# An antibody Fv against a Pantoea YicS family protein, swap by swap

Picture a leucine on one of the target's helices, with side chains from both antibody chains gathered around it. That leucine was the landmark of our site, on a YicS family protein from Pantoea. The sequence shown may be just one domain of the protein.

The target: MPAHRKFSMANSAYENLAFALRQQTITDDLRQKCQIPATVTDEQLRTRFLNSTHDNSAVLSAVKALTENNQQRYQTSLHQVNCPE

The starting Fv: VH: DVQLQESGPSLVKPSQTLSLTCSVTGDSISNNFSSWIRKFPGNRLEYMGYVDPNGDTEYNPSLKSRISITRDTSKNQYYLDLNSVTTEDTATYYCANNLFKYWGQGTLVTVSA VL: DIVLTQSPATLSVTPGNSVSLSCRASQSIFRLLHWYQQKSHESPRLLIKAGYTLQSGIPSRFSGSGSGTDFTLSINSVETEDFGMYFCQQLASEILTFGGGTKLEIK

Predicted structure:
């Protein structure tokens, strides 16, 4: 499954528990990095990052690192993410 | 707020089926992973399995021949059946939902002749 | 199965001091590890998910660190309500497993 689709999938479409946890992990990290309030749902948050006018290649790289269990690449990619307005 | 509550018998005889219910309020089980976990005497925790948002199940292989997890989304409840119990199945049983964020209070089930 | 080894088994501390609890995985689990507190006659309470993420309502004196195989739960300035059992749980494989726990008790 392409990284874009893996990031944007709704909770009810999760393939398994481990996938669901990985998707939630990046969502939580992005919320903390960009100080996104709890009133924004996880789905709305994911949509903001995918529809941003900024380059979202860092988000997609972070998703790929998650699926590969690559902690170093995940942290590097997460650091490079631009926060949407 | 999401709340989970286990219910069912506290005493089951060997060879019988242990049957428990988890009642969930504050969120729909239709969109969540719904899990069962048990804690043995001596503080050892064991993950038993889940039913997912599609209604598909995954079980701990150590239990796979004896366990069944089902749900009724109209009642917002899910269930544990554990067949052919022995005294080694004596434990406190927990349900958990929302990727282990919310847990029930637990119910002690004793398997004894 | 992925084995989680928690150490020490028991940790005695005077309130006000800081402690670190260790959880070691038998193989890399990325950061897919939860930390729980369980007090007597209560259910597990999720403190930290995915290695680092402090849960809502959990005091900021709790923090998680580590990745791969070596994970640490840190409690800065332990308070009397912090005494109890602490468990780690890995969620990286289909067969979820828990550590054996660390009992945090008053010195």

Every structure and binding effect here was computed, and only experiments could confirm them.

I'll number each chain sequentially, with H: for the antibody's heavy chain and L: for its light chain. Residues without a prefix belong to the target.

Our leucine, L17, started out against H:F33, H:Y50, H:F100 and L:L96. Nearby, A20 and L21 continued the nonpolar surface, while the light chain also reached the acidic D28 and D29 and a patch around L66 and Y74. In each round, a script made swaps in the best design so far, which I'll call the incumbent.

## Round 1: F to L at position H:33, L to N at position L:32

We began in the first loop of each chain. H:F33 lay against Y14, N16, L17 and A20, and L:L32 leaned on R22.

Together, the swaps were expected to hurt binding badly, and the starting design stayed. The variant had no reliable pose, so I can't give you new contacts. Losing a ring on one side and a nonpolar side chain on the other could each have weakened the packing.

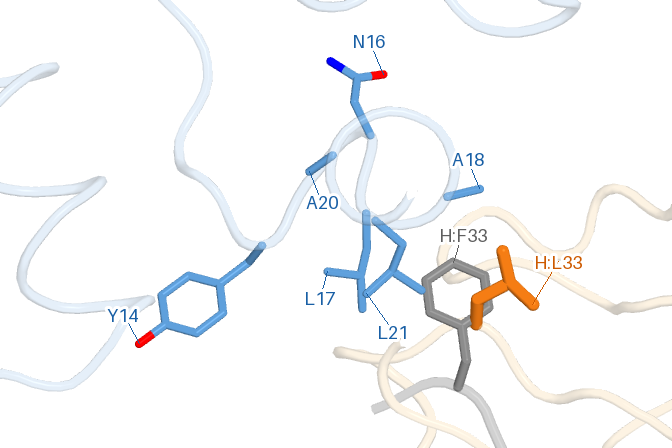
F to L at position H:33 near Y14, N16, L17 and A20, with the old side chain gray, the new one orange and target residues blue. Each close-up shows one of several predicted models, with close polar atoms joined by dashes; the text counts only contacts that most of the models share.

## Round 2: F to Y at position L:30, Y to G at position L:52

L:F30, in CDR-L1, rested on L66, N69, Q71 and Y74. From CDR-L2, L:Y52 hydrogen-bonded to Q71.

This pair, too, was expected to hurt, though less severely, and it was dropped. Again the model could not place the antibody with confidence. Glycine could not have kept the side-chain bond to Q71, and the added hydroxyl may have fitted poorly, but the two effects could not be separated.

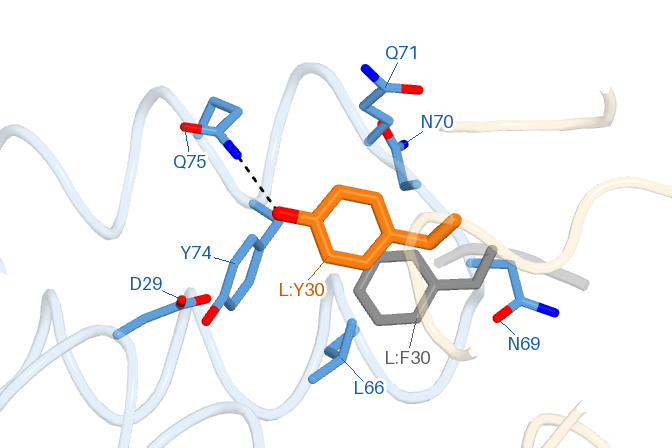
F to Y at position L:30, shown with L66, N69, Q71 and Y74.

## Round 3: F to Y at position H:33, L to F at position L:96

These positions flanked our leucine. H:F33 covered the stretch from Y14 to A20, while L:L96, in CDR-L3, touched only L17.

The combination was expected to help, and it became the incumbent.

H:Y33 now hydrogen-bonded to the backbone of E15 and lay against E15, N16, L17 and A20. L:F96 spread across L17, A18 and L21. Elsewhere, H:F100 reached L21 and L:E94 met N16, while H:P53 left S12 and L:K49 lost its hydrogen bond to Q24. A polar anchor and fuller cover of the helix both seemed plausible reasons, though this round alone could not divide the credit.

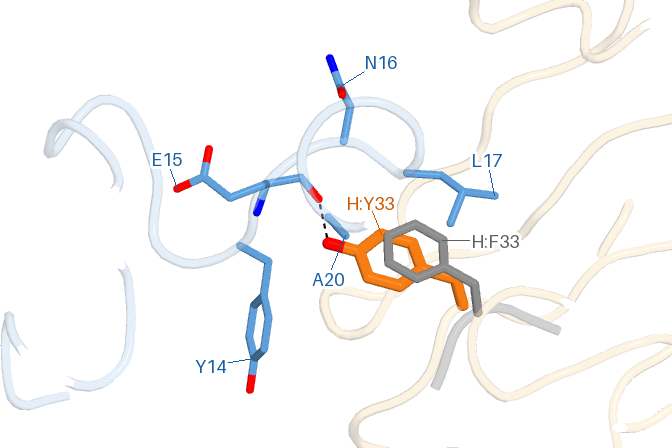
F to Y at position H:33, among Y14, E15, N16, L17 and A20.

## Round 4: S to P at position H:35

H:S35, at the end of CDR-H1, only grazed L17.

Proline was expected to make little difference, so the incumbent stood. H:P35 made no lasting contact, and H:F100 slipped off L21. Presumably the serine had contributed little directly.

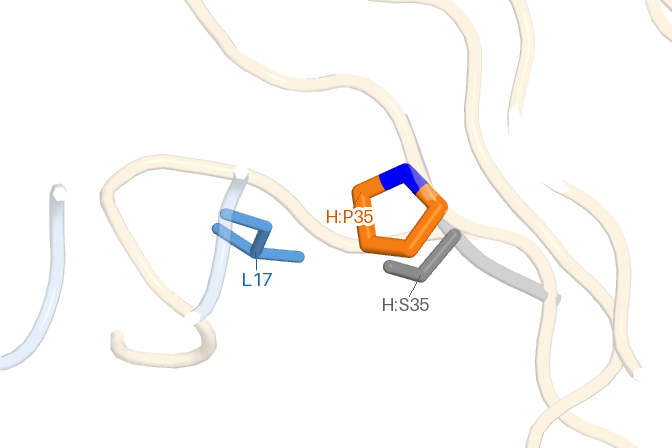
S to P at position H:35, beside L17.

## Round 5: R to K at position L:31, L to Y at position L:32

Take these neighbours in CDR-L1. L:R31 formed a salt bridge with D29, and L:L32 sat against R22.

The swaps were expected to hurt a great deal, and neither was kept.

L:K31 preserved the bridge, and L:Y32 touched both R22 and T25. But the pose shifted, with L:F30 losing L66 and L:A50 losing T25. My reading was that the bulkier ring had pushed the light chain out of place, although the lysine could have shared the blame. Notice that a residue gained contact while the design as a whole suffered.

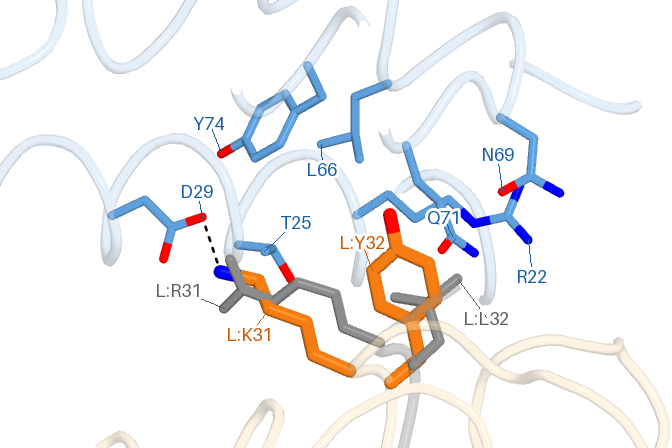
R to K at position L:31 and L to Y at position L:32, with R22, T25 and D29.

## Round 6: Y to W at position H:50, F to V at position H:100

In CDR-H2, H:Y50 pressed against L17 and hydrogen-bonded to its backbone. In CDR-H3, H:F100 touched L17 and L21.

Changing both was expected to hurt heavily, leaving the incumbent in place. No trustworthy pose emerged. Tryptophan lacked tyrosine's hydroxyl and valine had far less reach than phenylalanine, so the enclosure around L17 may have been disturbed from both sides.

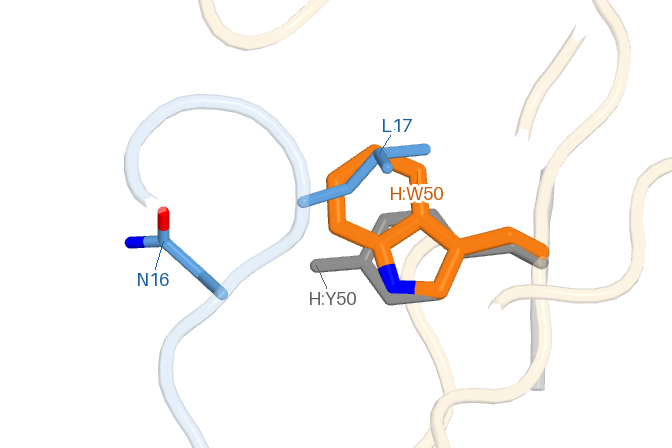
Y to W at position H:50 near N16 and L17, with the variant laid onto the earlier design's pose.

## Round 7: Y to M at position H:33, E to N at position L:94

H:Y33 held the backbone of E15 and covered N16, L17 and A20. L:E94 touched N16 and hydrogen-bonded to the backbone of A18.

Here the expected harm was large, and we kept the incumbent. The variant's placement was too uncertain to read. Methionine offered neither ring nor hydroxyl, a plausible cause, but the shorter, uncharged asparagine might also have mattered.

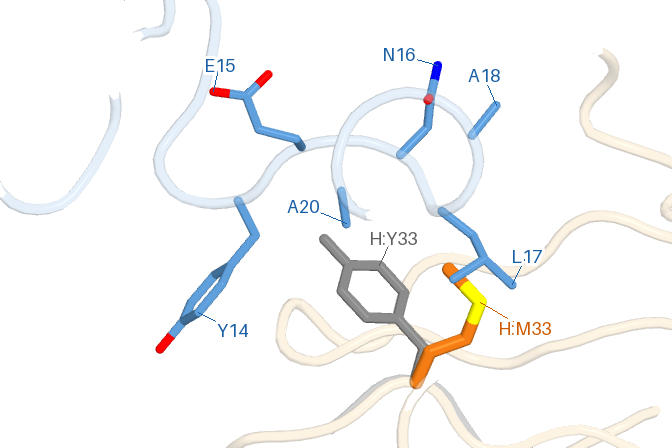
Y to M at position H:33 near E15, N16, L17 and A20, with the variant overlaid on the earlier design's pose.

## Round 8: F to S at position L:30, H to I at position L:34

L:F30 was resting on L66, Q71 and Y74, whereas L:H34 just brushed L21.

These swaps were expected to hurt, and both were discarded.

L:S30 touched N69 and Q71, hydrogen-bonding to the latter, while L:I34 found no stable partner. Around them, L:S28 bonded to the backbone of N69, L:R31 met Y74, L:L32 met L66, and L:A50 lost T25. Perhaps these scattered gains could not replace a ring on a partly nonpolar patch, though the isoleucine was never tested alone.

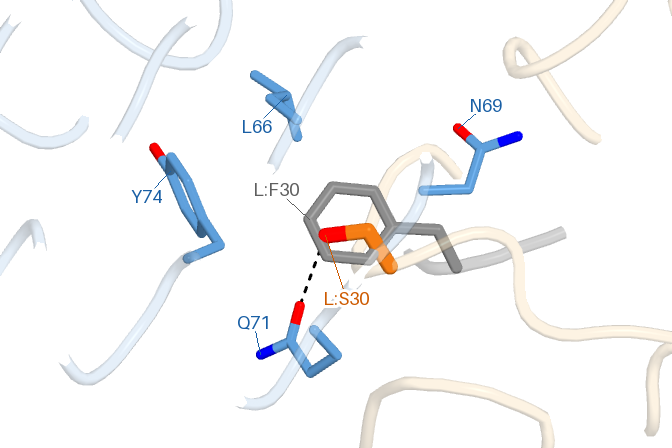
F to S at position L:30, facing L66, N69, Q71 and Y74.

## Round 9: Y to F at position H:33, L to P at position H:99

This round removed the hydroxyl from H:Y33, the partner of the E15 backbone. It also replaced H:L99, which lay along A20, L21 and Q24.

The pair was expected to hurt sharply and went no further. It gave no convincing pose. Since the starting design had managed with H:F33, I suspected the proline, which could have removed packing and constrained CDR-H3. Losing the hydroxyl may have added to the cost.

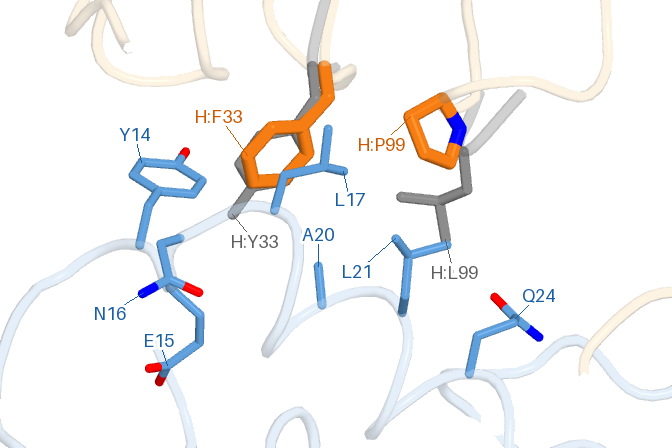
Y to F at position H:33 and L to P at position H:99 near E15, L17, A20, L21 and Q24, with the variant placed on the earlier design's pose.

## Round 10: Y to K at position L:52

In the incumbent, L:Y52 no longer had any consistent contact with the target.

Lysine was expected to help, giving us a new incumbent. Yet L:K52 only skimmed D29 and Q32, so the contacts explained little. A positive charge near the acidic D28 and D29 may have been favorable even without a firm salt bridge.

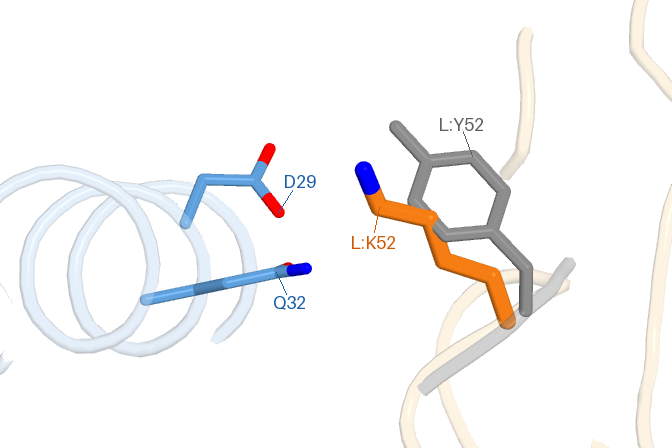
Y to K at position L:52, near D29 and Q32.

## Round 11: N to Q at position H:31, E to L at position L:94

H:N31 hydrogen-bonded to Y14. L:E94 lay against N16, bonding to it and to the backbone of A18.

The swaps were expected neither to help nor to hurt appreciably, and were not carried forward. H:Q31 touched M1 and hydrogen-bonded to the target's H4, while L:L94 made no regular contact. Either these polar contacts mattered little, or gains and losses cancelled.

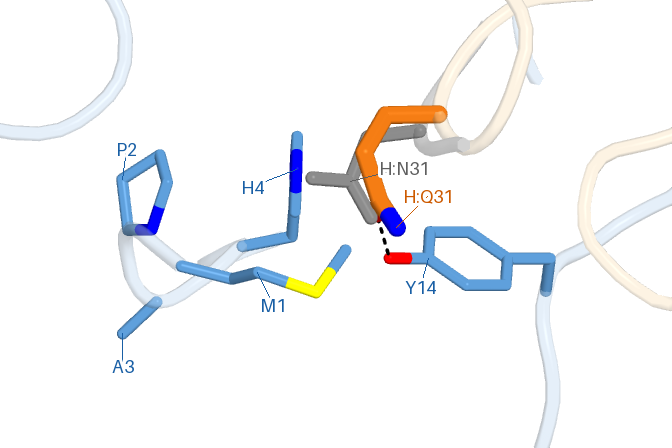
N to Q at position H:31, with the target's M1, P2, A3, H4 and Y14.

## Round 12: Y to W at position H:33, F to L at position L:96

We returned to the rings flanking L17. H:Y33 was anchored to the E15 backbone, and L:F96 spanned L17, A18 and L21.

Replacing them was expected to hurt severely, so both stayed.

H:W33 lay against N11, N16, L17 and A20 but lacked the E15 bond, and L:L96 scarcely reached L17. H:F100 lost L21, and hydrogen bonds from L:A92 to R22 and from L:E94 to N16 disappeared. New ones, from H:N54 to the S12 backbone and from L:K49 to Q24, apparently could not make up for the lost anchor and thinner packing.

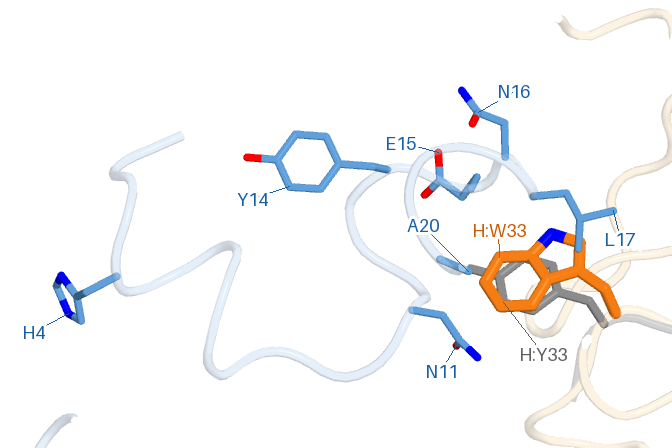
Y to W at position H:33, shown with N11, E15, N16, L17 and A20.

## Round 13: N to S at position H:32, L to Y at position L:32

H:N32 had no persistent target contact, and L:L32 still leaned on R22.

This combination was expected to hurt greatly, and the incumbent held. There was no dependable pose to inspect. L:Y32 had now appeared in two poor designs with different partners, which suggested, without proving, that the ring was too bulky here.

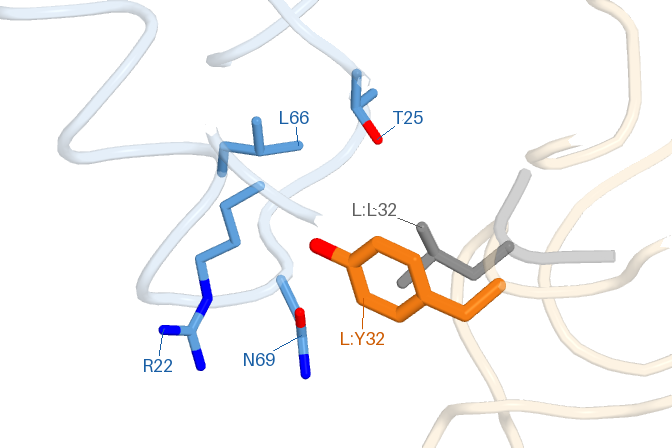
L to Y at position L:32, with R22, T25, L66 and N69.

## Round 14: F to L at position L:96

This time L:F96, lying across L17, A18 and L21, was changed by itself.

The swap was expected to hurt, and phenylalanine was retained. L:L96 hardly met L17, H:F100 lost L21, and L:E94 lost its bond to the A18 backbone, although H:L99 gained A20. Leucine seemed too small to cover this part of the helix.

Now compare round 12, made from the same incumbent. Its larger drop implied that H:W33 carried a cost of its own.

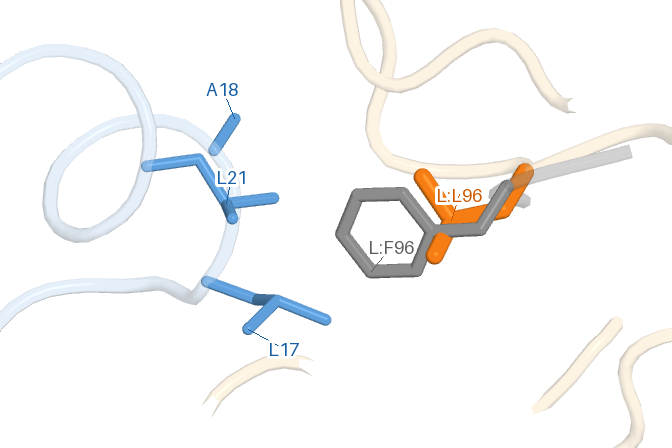
F to L at position L:96, against L17, A18 and L21.

## Round 15: N to D at position H:32, L to Y at position L:91

H:N32 remained without a steady partner on the target. L:L91, in CDR-L3, rested on L21.

Taken together, the swaps were expected to help, and the variant became the incumbent.

L:Y91 kept the contact with L21 and added a hydrogen bond to T25, while H:D32 stayed unengaged. H:L99 gained A20, L:L32 gained L66, and L:E94 lost its bond to the A18 backbone. Tyrosine plausibly suited a spot where nonpolar surface met a polar side chain, but an indirect effect of the aspartate could not be excluded.

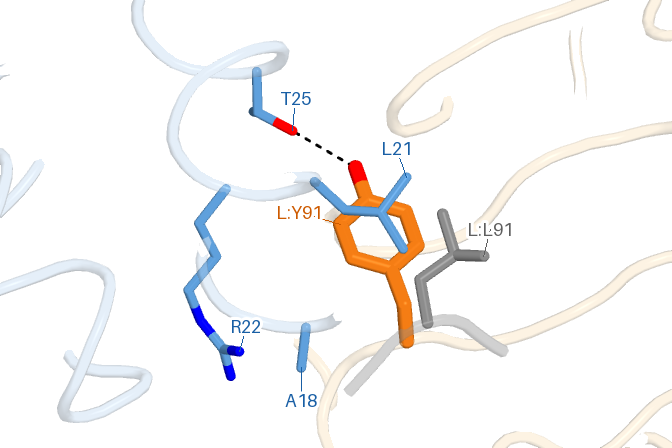
L to Y at position L:91, with A18, L21, R22 and T25.

## The resulting design

The round 15 design was the best overall, with a confidently modelled interface and predicted binding far better than at the start. It carried H:D32, H:Y33, L:K52, L:Y91 and L:F96.

Its sequence: VH: DVQLQESGPSLVKPSQTLSLTCSVTGDSISNDYSSWIRKFPGNRLEYMGYVDPNGDTEYNPSLKSRISITRDTSKNQYYLDLNSVTTEDTATYYCANNLFKYWGQGTLVTVSA VL: DIVLTQSPATLSVTPGNSVSLSCRASQSIFRLLHWYQQKSHESPRLLIKAGKTLQSGIPSRFSGSGSGTDFTLSINSVETEDFGMYFCQQYASEIFTFGGGTKLEIK

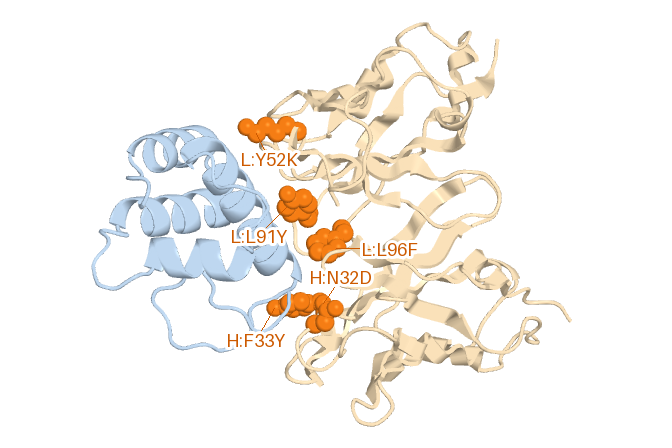
The whole final complex, with the target pale blue, the binder pale orange and side chains that differ from the start as orange spheres.

## What this target wanted

The predictions favored aromatic cover around L17 and L21, supplied by H:Y33, H:Y50, H:F100, L:Y91 and L:F96, with H:L99 alongside. The case for the ring at L:96 was clearest, because it was tested alone. Tyrosines fitted where a hydroxyl could also find a partner: the E15 backbone for H:33, the L17 backbone for H:50, and T25 for L:91.

Farther out, the models favored positive side chains near the acidic patch. L:R31 paired with D29 and L:K49 with D28, while L:K52 ended up hydrogen-bonded to Q32. The best design also kept phenylalanine at L:30, against L66 and Y74, and leucine at L:32, against R22 and L66.

As for what to avoid, the predictions argued against leucine at L:96 and tryptophan at H:33. On the weaker evidence of paired swaps, they also disfavored nonaromatic residues at H:33, tyrosine or asparagine at L:32, tyrosine or serine at L:30, proline at H:99, and tryptophan at H:50 combined with valine at H:100.